# Fitting a minibinder to the strands of an OB-fold protein

A phenylalanine offers its aromatic ring from one strand of the target, a Zn-ribbon domain-containing OB-fold protein. Around it, hydrophobic side chains mingle with serines and with backbone groups available for hydrogen bonding.

Target sequence: MPEEKEITVQNYLDYINNKKLMGSKCKKCGTFDVPPRKLCIKCNSTDMEWVEMSGKGKIAAFSCIGVGTSFMVNKGYSMKKPYCFSVIELNEGPMISGQLVGVDETKPDDIKINTPVQVTFLETELQGGEIRVDLGFEPV

Starting minibinder, 67 residues: GYYFRAVANDKRFLFIYEDGTLTAYILENGEYRRARKSDISKEEYDILARLARLHGFNVPIKLEDDQ

Predicted starting complex, target first:
């Protein structure tokens, strides 16, 4: 179905909660962006449309830590269970961030820049039973 | 203090957070040394700062002046 919604941060996050990675595509020059933008970063056109991103890309950068935010500790991460974040260059061009999963987080030296990855949607049950969906990326 | 390792563009870093300061070290010839401003492009800085923020460190990366 063509996307009828206004490009807003809330609608972008709602798509993520429904396990869709959406971005914007400029109808004038074809530039992709994520999170989506109302104004094209390349040509300044306002003729922007929603597109579903492939979710495929490669690791541009990553970092791993054993102690982090209270949110990550509440997910069970610690000095004995480290976690990693990545910056991913999507095939469509934009850079996006997310938790790097499907790797051995205790062996960061084994993780390679340019490894192909695919988006995965990470569900976390919050207090009160609500489900939060966050972006992750895992090697293909 | 807290520390984490990061990799960008074949460059390997160690970040140490201590007393409100996030200090960068770069791996060179098998040893970490203080990272200098010339070791990191603007794009690399933005990527590394993004990684730091994702880990909860919302402070500038401390780099040495070039000699």
């Amino acid at each position: 179905m063509p996307e009828e919604k206004e490009i807003t941060v809330q609608n972008y996050l709602d798509y993520i909660n429904n396990k869709k990675l959406m971005g914007s595509k400029c109808k004038k020059c074809g530039t992709f962006d994520v999170p989506p933008r109302k104004l094209c970063i390349k040509c300044n056109s306002t003729d922007m449309e929603w597109v579903e991103m492939s979710g495929k890309g490669k690791i541009a950068a990553f970092s791993c830590i054993g102690v982090g935010t209270s949110f990550m500790v509440n997910k069970g991460y610690s000095m004995k269970k480290p976690y990693c974040f990545s910056v991913i260059e999507l095939n469509e061009g934009p850079m996006i961030s997310g938790q790097l999963v499907g790797v051995d987080e205790t062996k960061p030296d084994d993780i390679k820049i340019n490894t192909p990855v695919q988006v995965t949607f990470l569900e976390t049950e919050l207090q009160g039973g609500e489900i939060r969906v966050d972006l992750g990326f895992e090697p293909v | 203090g807290y520390y984490f390792r990061a990799v960008a563009n074949d460059k390997r870093f160690l970040f140490i957070y201590e007393d409100g300061t996030l200090t960068a070290y770069i791996l060179e010839n098998g040893e970490y040394r203080r990272a200098r401003k010339s070791d990191i492009s603007k794009e690399e800085y933005d990527i590394l700062a993004r990684l730091a923020r994702l880990h909860g460190f919302n402070v500038p990366i401390k780099l040495e002046d070039d000699q």

Every structure and every effect on binding described here is computed, not measured.

That phenylalanine is Phe85. In the starting model, the binder's helix rests Leu51, Leu54 and His55 against it, while the binder's first strand pairs with the backbone of target Phe62 and Cys64. Each design is compared with its parent, the best design up to that point.

## 1. Val7Ile and Arg50Glu

If Val7Ile and Arg50Glu are engineered into this binder, the target is predicted to find it much the same partner. On the first strand, isoleucine keeps valine's backbone hydrogen bond to target Phe62 and its packing against Phe62 and Ile113. On the helix, glutamate bonds to target Ser97 as arginine did, which is plausible because a hydroxyl can both donate and accept. Neither mutation is kept.

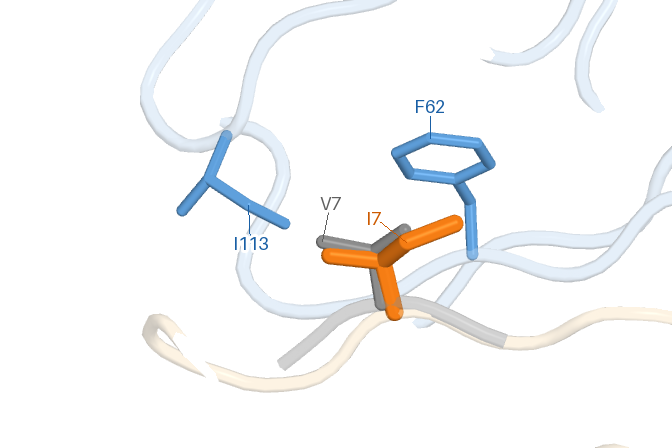
Val7Ile beside target Phe62 and Ile113, with the old side chain in gray, the new one in orange and target residues in blue. Throughout, dashed lines are the polar contacts of just the one model drawn; some don't hold up in repeat predictions, and the text doesn't count them.

## 2. Tyr3Leu, Leu51Ser and Phe57Arg

The predicted change in binding for Tyr3Leu, Leu51Ser and Phe57Arg is a large decrease. In the parent, Leu51 nestles among target Ala61 to Ser63 and Phe85 to Val87. Loop residue Phe57 leans on target Ile65, which Tyr3 only grazes. The variant cannot be placed reliably on the target. Trading hydrophobic side chains for polar ones is a likely cause, though no single mutation can be blamed. The parent stays.

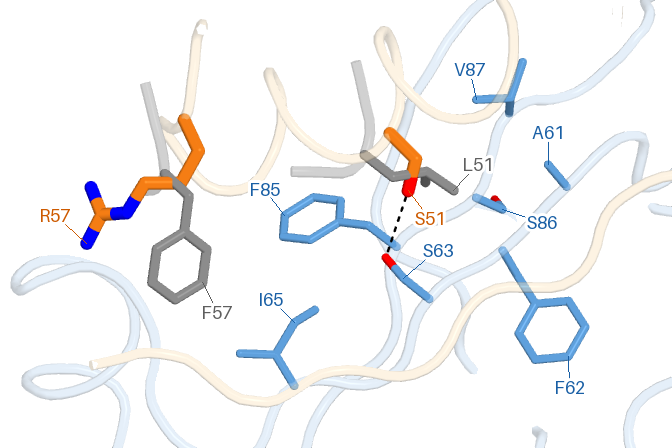
Leu51Ser and Phe57Arg, with target residues including Phe62, Ile65, Phe85 and Val87.

## 3. Arg5Met and Leu54Gln

Carrying Arg5Met and Leu54Gln, the binder is predicted to hold the target more strongly than its parent does. Met5 retains the backbone bond to target Cys64 and adds packing against Phe62, Ser63, Cys64 and Pro108. Gln54 lies where leucine did, on target Phe85 and Ser97, a partly polar patch that may suit an amide. Binder Tyr3 also gains contacts with target Met72, Tyr77 and Ser78. Both mutations go forward, their separate contributions unknown.

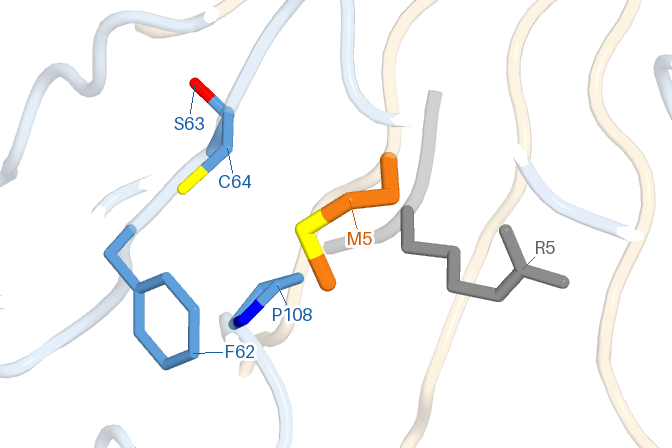
Arg5Met with target Phe62, Ser63, Cys64 and Pro108.

## 4. Tyr3Ser and Leu51Lys

With Tyr3Ser and Leu51Lys built in, the binder is expected to be a far looser partner. The parent's Tyr3 lies against target Val67, Met72, Tyr77 and Ser78, a spread too wide for serine. Lysine brings a charge to Leu51's largely hydrophobic seat, where burial would probably be costly. No trustworthy bound arrangement emerges to distinguish these explanations, and both mutations are dropped.

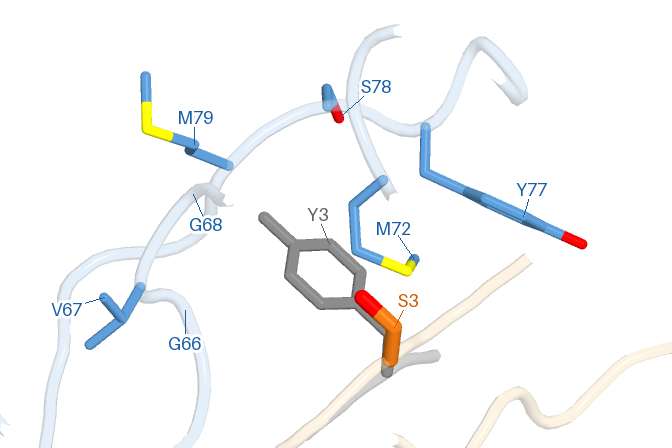
Tyr3Ser laid onto the parent's pose, near target Val67, Met72, Tyr77 and Ser78.

## 5. Val7Ile

For Val7Ile alone, the computed change in binding is a decrease. Either side chain touches target Phe62 and Ile113, and the backbone bond to Phe62 survives, so the contacts do not explain the loss. The extra carbon may simply fit less comfortably in this parent. Valine stays.

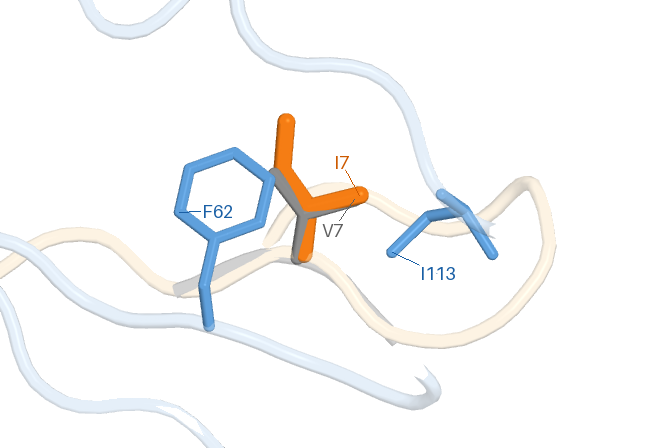
Val7Ile next to target Phe62 and Ile113.

## 6. Asn9Ile and Tyr25Val

Carrying Asn9Ile and Tyr25Val, the binder forms a weaker predicted interaction than the parent. Loop residue Asn9 only brushes target Ala60 and Ile113, whereas isoleucine settles against Ala61. On the third strand, the shorter valine loses tyrosine's contact with target Phe71. The binder shifts, gaining backbone bonds to target Cys64 and Gly66 but losing Tyr3's hold on target Met72, Tyr77 and Ser78. The gains apparently fail to cover the losses, and the parent stands.

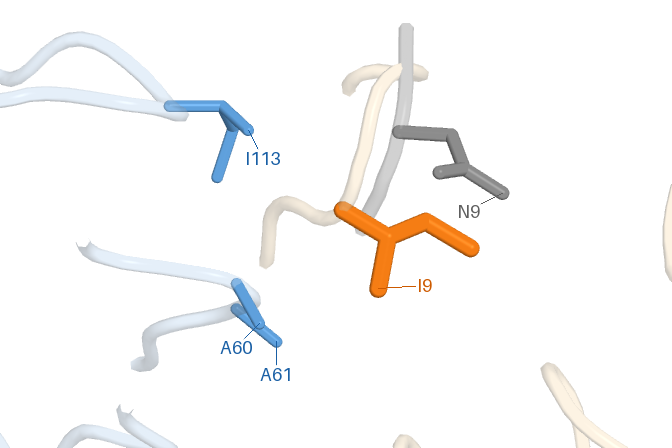
Asn9Ile with target Ala60, Ala61 and Ile113.

## 7. Gly1Trp and Tyr3Ser

If Gly1Trp and Tyr3Ser are introduced, the target is predicted to find the binder an essentially unchanged partner. Gly1 skims target Lys80, and tryptophan finds no lasting contact. Ser3 gives up tyrosine's packing and hydrogen bond, merely grazing target Ile65, while binder Ile16 leaves target Met72 and Lys75. These contacts seem dispensable, which points to Leu51Lys as the likelier problem in design 4. The parent is retained.

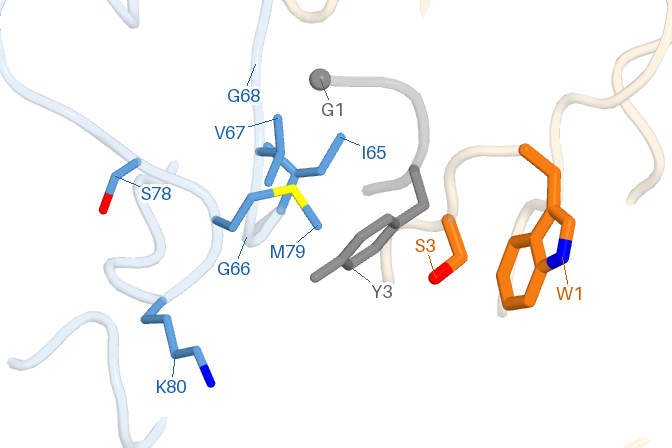
Tyr3Ser and Gly1Trp, with target residues including Ile65, Val67, Ser78 and Lys80.

## 8. Met5Arg, Lys42Glu and Lys62Ser

The modelled change in binding for Met5Arg, Lys42Glu and Lys62Ser is an increase. Restoring arginine exchanges methionine's packing and its bond to target Cys64 for a backbone hydrogen bond to Ser63. Binder positions 42, on the helix, and 62, in a loop, have no stable target contact before or after.

The binder moves: Ile47 reaches target Met95, Gln54 bonds to the backbone of target Gly98, and Tyr3 leaves target Met72, Tyr77 and Ser78. A better seated helix may explain the gain, but no one mutation can take credit. All three go forward.

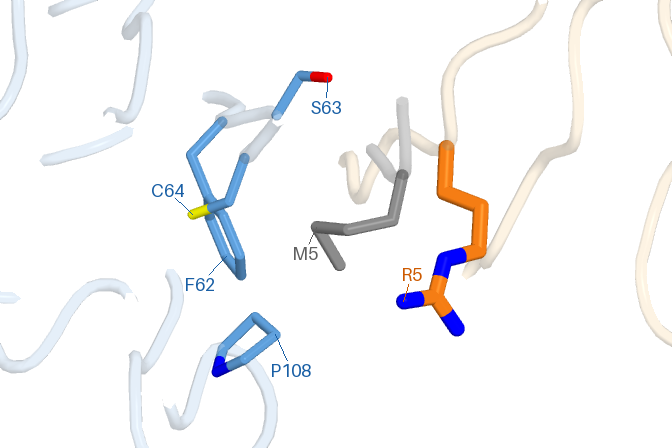
Met5Arg with target Phe62, Ser63, Cys64 and Pro108.

## 9. Asn9Asp

Carrying Asn9Asp, the binder roughly matches its parent in predicted strength. Aspartate resembles asparagine in shape and makes the same glancing contact with target Ala60 and Ile113. Its charge probably remains in solvent at this edge of the interface. The mutation is not kept.

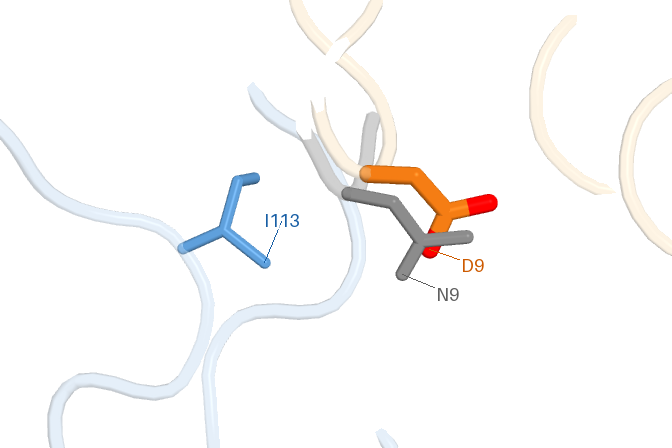
Asn9Asp near target Ile113.

## 10. Phe4Ile

Engineering in Phe4Ile is predicted to give the target a much looser partner. On the first strand, phenylalanine scarcely meets target Ser63, while isoleucine presses against Ile65 and binder Tyr3 gains a backbone bond to target Gly66. However, Arg5, Ile47 and Gln54 lose their respective links to target Ser63, Met95 and Gly98. The ring may support the binder's shape or placement despite its slight direct contact. Phe4 stays.

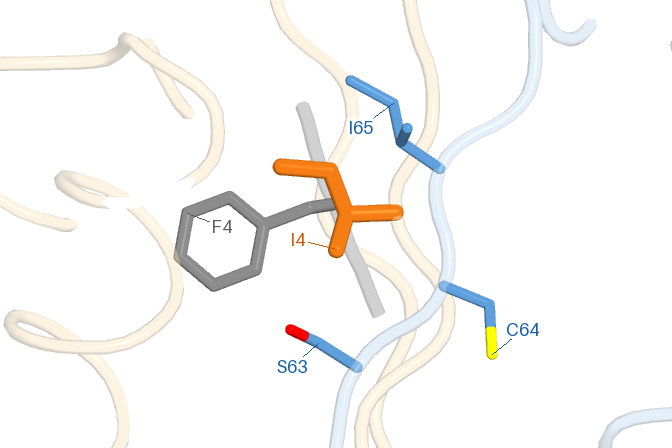
Phe4Ile with target Ser63, Cys64 and Ile65.

## 11. Val7Ile and Arg12Tyr

For Val7Ile with Arg12Tyr, predicted binding decreases. Position 7 keeps its contacts with target Phe62 and Ile113. On the second strand, Arg12 forms a salt bridge with target Asp109, and the neutral tyrosine offers no stable contact in its place. That loss plausibly matters, although Val7Ile alone also hurts in design 5. Both are discarded.

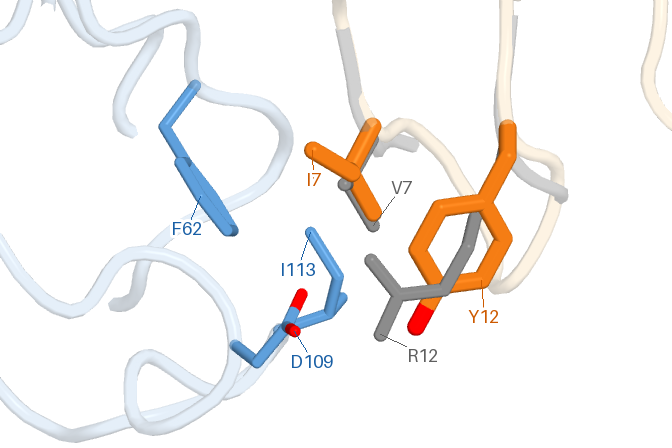
Val7Ile and Arg12Tyr with target Phe62, Asp109 and Ile113.

## 12. Val7Met and Gln54His

Carrying Val7Met and Gln54His, the binder forms a far weaker modelled interaction than the parent. Methionine preserves valine's contacts. His54 stays on target Phe85 but trades Ser97 and the Gly98 backbone for packing and a hydrogen bond with Tyr83. The first strand gains some contacts, while helix residues Ile47 and His55 lose their packing against target Met95 and Ser63, respectively. The rigid ring may unsettle the helix, though methionine could contribute too. Neither is adopted.

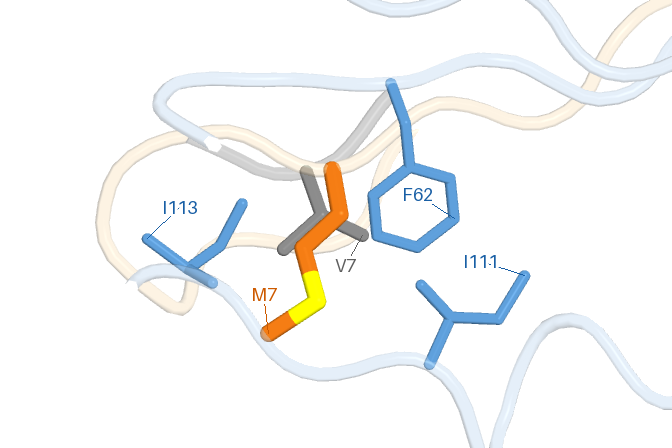
Val7Met with target Phe62, Ile111 and Ile113.

## 13. Gln54Trp

If Gln54Trp is engineered in, the target is expected to find the binder a far looser partner. Tryptophan lies against target Tyr83 and Phe85, giving up glutamine's contact with Ser97 and bond to Gly98. Binder His55 comes off target Phe85, although binder Asn9 gains a backbone bond to target Ala60. This single mutation suggests that a slim, flexible side chain suits position 54 better than a bulky ring. Glutamine remains.

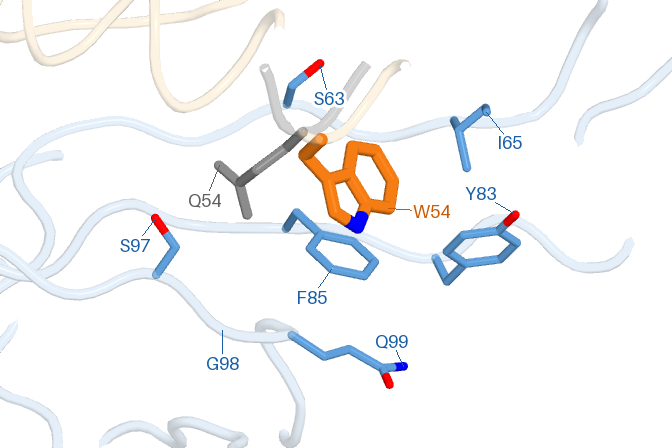
Gln54Trp, with target residues including Tyr83, Phe85, Ser97 and Gly98.

## 14. Tyr2Glu, Val7Ile and Arg50Glu

The computed effect of Tyr2Glu, Val7Ile and Arg50Glu is a large drop in binding. Glu2, on the first strand, loses tyrosine's faint touch on target Ile65, and Ile7 keeps valine's contacts. Arg50 lies along target Val87 and Met95 and bonds to the Met95 backbone. Glutamate, unable to donate such a bond, keeps Val87 and turns to Ser97. Binder Ile47 also loses target Met95, and Gln54 moves its bond from target Gly98 to Ser97.

Val7Ile and Arg50Glu together are neutral in design 1, so Tyr2Glu or the changed parent presumably makes the difference. None is kept.

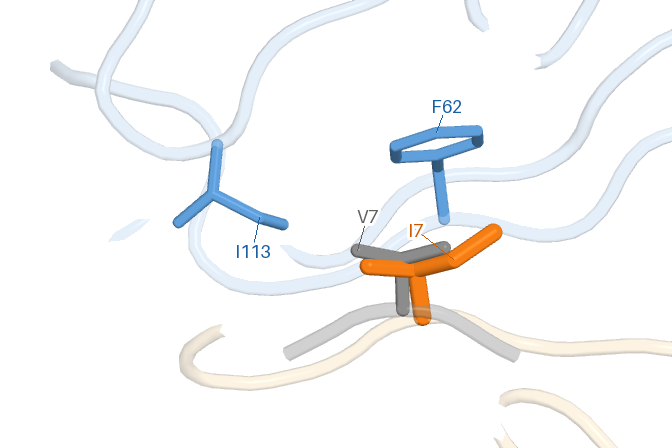
Val7Ile alongside target Phe62 and Ile113.

## 15. Tyr2Glu and Leu51Met

Carrying Tyr2Glu and Leu51Met, the binder is predicted to interact far more weakly than the parent. Leucine bridges two target strands, but methionine touches only Ala61 to Ser63, abandoning Phe85 to Val87. Binder Arg5 gains a salt bridge to target Asp109, while the helix loses links to target Met95 and Gly98. Leucine's branched shape may matter, yet Glu2, again without a stable contact, is also suspect. The parent stays.

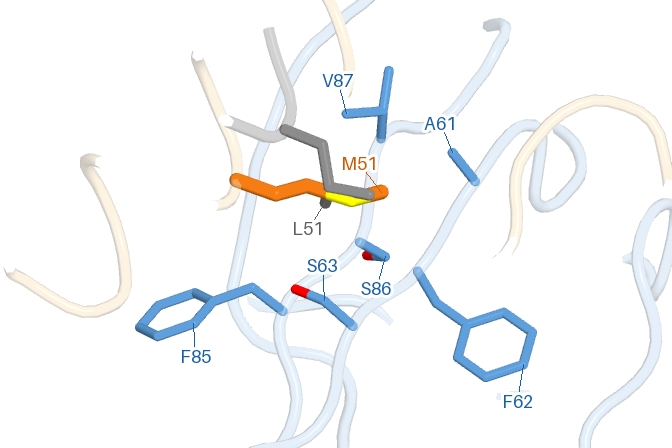
Leu51Met among target Ala61, Phe62, Ser63, Phe85, Ser86 and Val87.

## 16. Asn9Gly

With Asn9Gly engineered in, the target is predicted to find the binder a tighter partner. Glycine, like asparagine, only skims target Ala60 and Ile113, so the contacts offer no explanation. It can adopt backbone angles that strain other residues, and may relax this loop. The design becomes the parent.

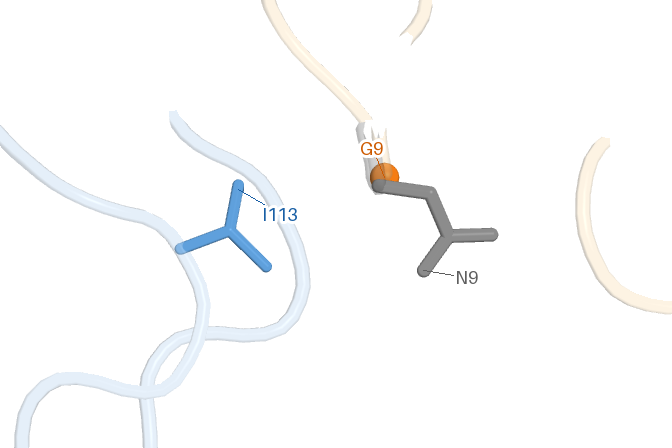
Asn9Gly near target Ile113.

## 17. Gly1Gln and Glu43Arg

The predicted change in binding for Gly1Gln and Glu43Arg is an increase. Where glycine has no lasting contact, Gln1 hydrogen bonds to target Lys75 and, through its backbone, to Tyr77. On the helix, Glu43 hardly reaches target Met95, whereas arginine forms a salt bridge with target Glu89. The charge reversal appears to suit that acidic neighbour, though either mutation could supply the gain. Both are carried forward.

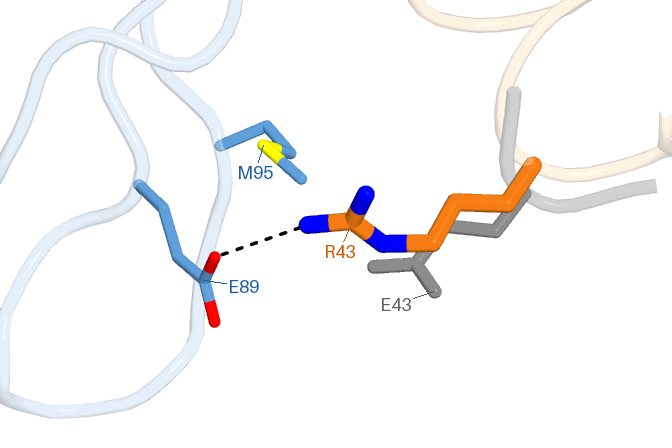
Glu43Arg with target Glu89 and Met95.

## 18. Ile47Val and His55Met

Carrying Ile47Val and His55Met, the binder forms a weaker computed interaction than the parent. Val47 retains target Val87 and Met95 and adds Ala60 and Ala61. Met55 still touches target Ser63 and Phe85, but lacks histidine's hydrogen bond to Ser63 and its contact with Ile65. Binder Leu51 also loses target Ala61, and Gln54 loses a bond to the backbone of target Ser86. The missing hydrogen bonds are a plausible cause, but the two mutations cannot be separated. Neither is kept.

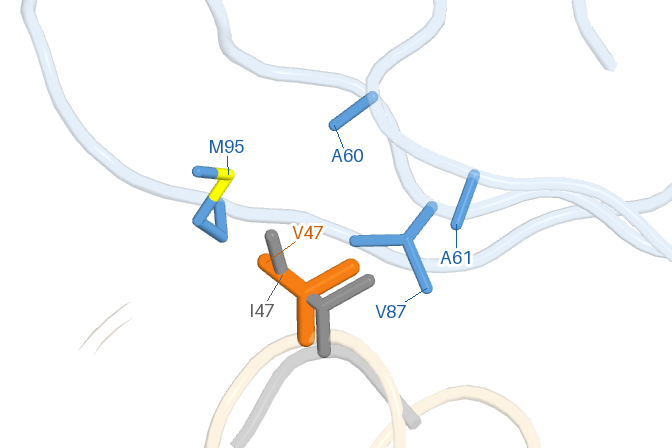
Ile47Val with target Ala60, Ala61, Val87 and Met95.

## What this target wants from a binder

Design 17 is the best overall, with a confidently modelled interface and far better predicted binding than the start. It carries Gly1Gln, Asn9Gly, Lys42Glu, Glu43Arg, Leu54Gln and Lys62Ser.

Final sequence: QYYFRAVAGDKRFLFIYEDGTLTAYILENGEYRRARKSDISEREYDILARLARQHGFNVPISLEDDQ

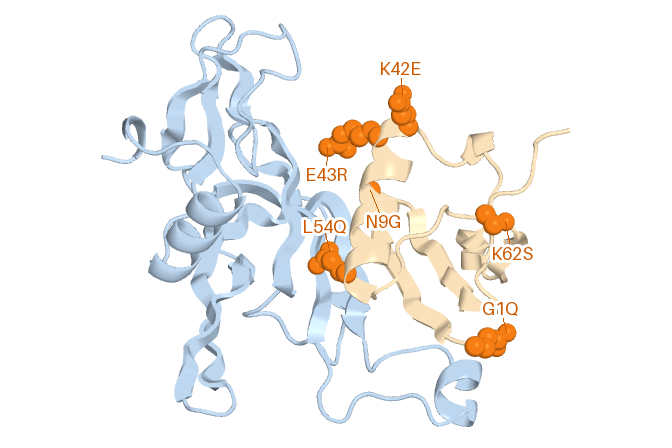
The final complex, with the target in pale blue, the binder in pale orange and side chains that differ from the start as orange spheres.

The predictions favor a helix centred on Leu51, spanning the target strands that bear Phe62 and Phe85, with binder Ile47 and Arg50 covering target Val87 and Met95. Beside this core, they favor side chains that both pack and hydrogen bond: Gln54 toward the target backbone and His55 toward target Ser63.

Along the binder's first strand, they favor Phe4 and a compact Val7 paired with target Phe62, followed by glycine at loop position 9. At the rim, the preferred design sets Arg12 and Arg43 opposite target Asp109 and Glu89, and Gln1 beside target Lys75.

The predictions argue against isoleucine at binder position 4, enlarging position 7 and placing a ring at 54. Replacing Leu51, Arg12 or His55, or putting glutamate at position 2, also looks unfavorable, though that evidence comes only from combined mutations. Extra contacts along the strand tend not to pay when the helix loses its own.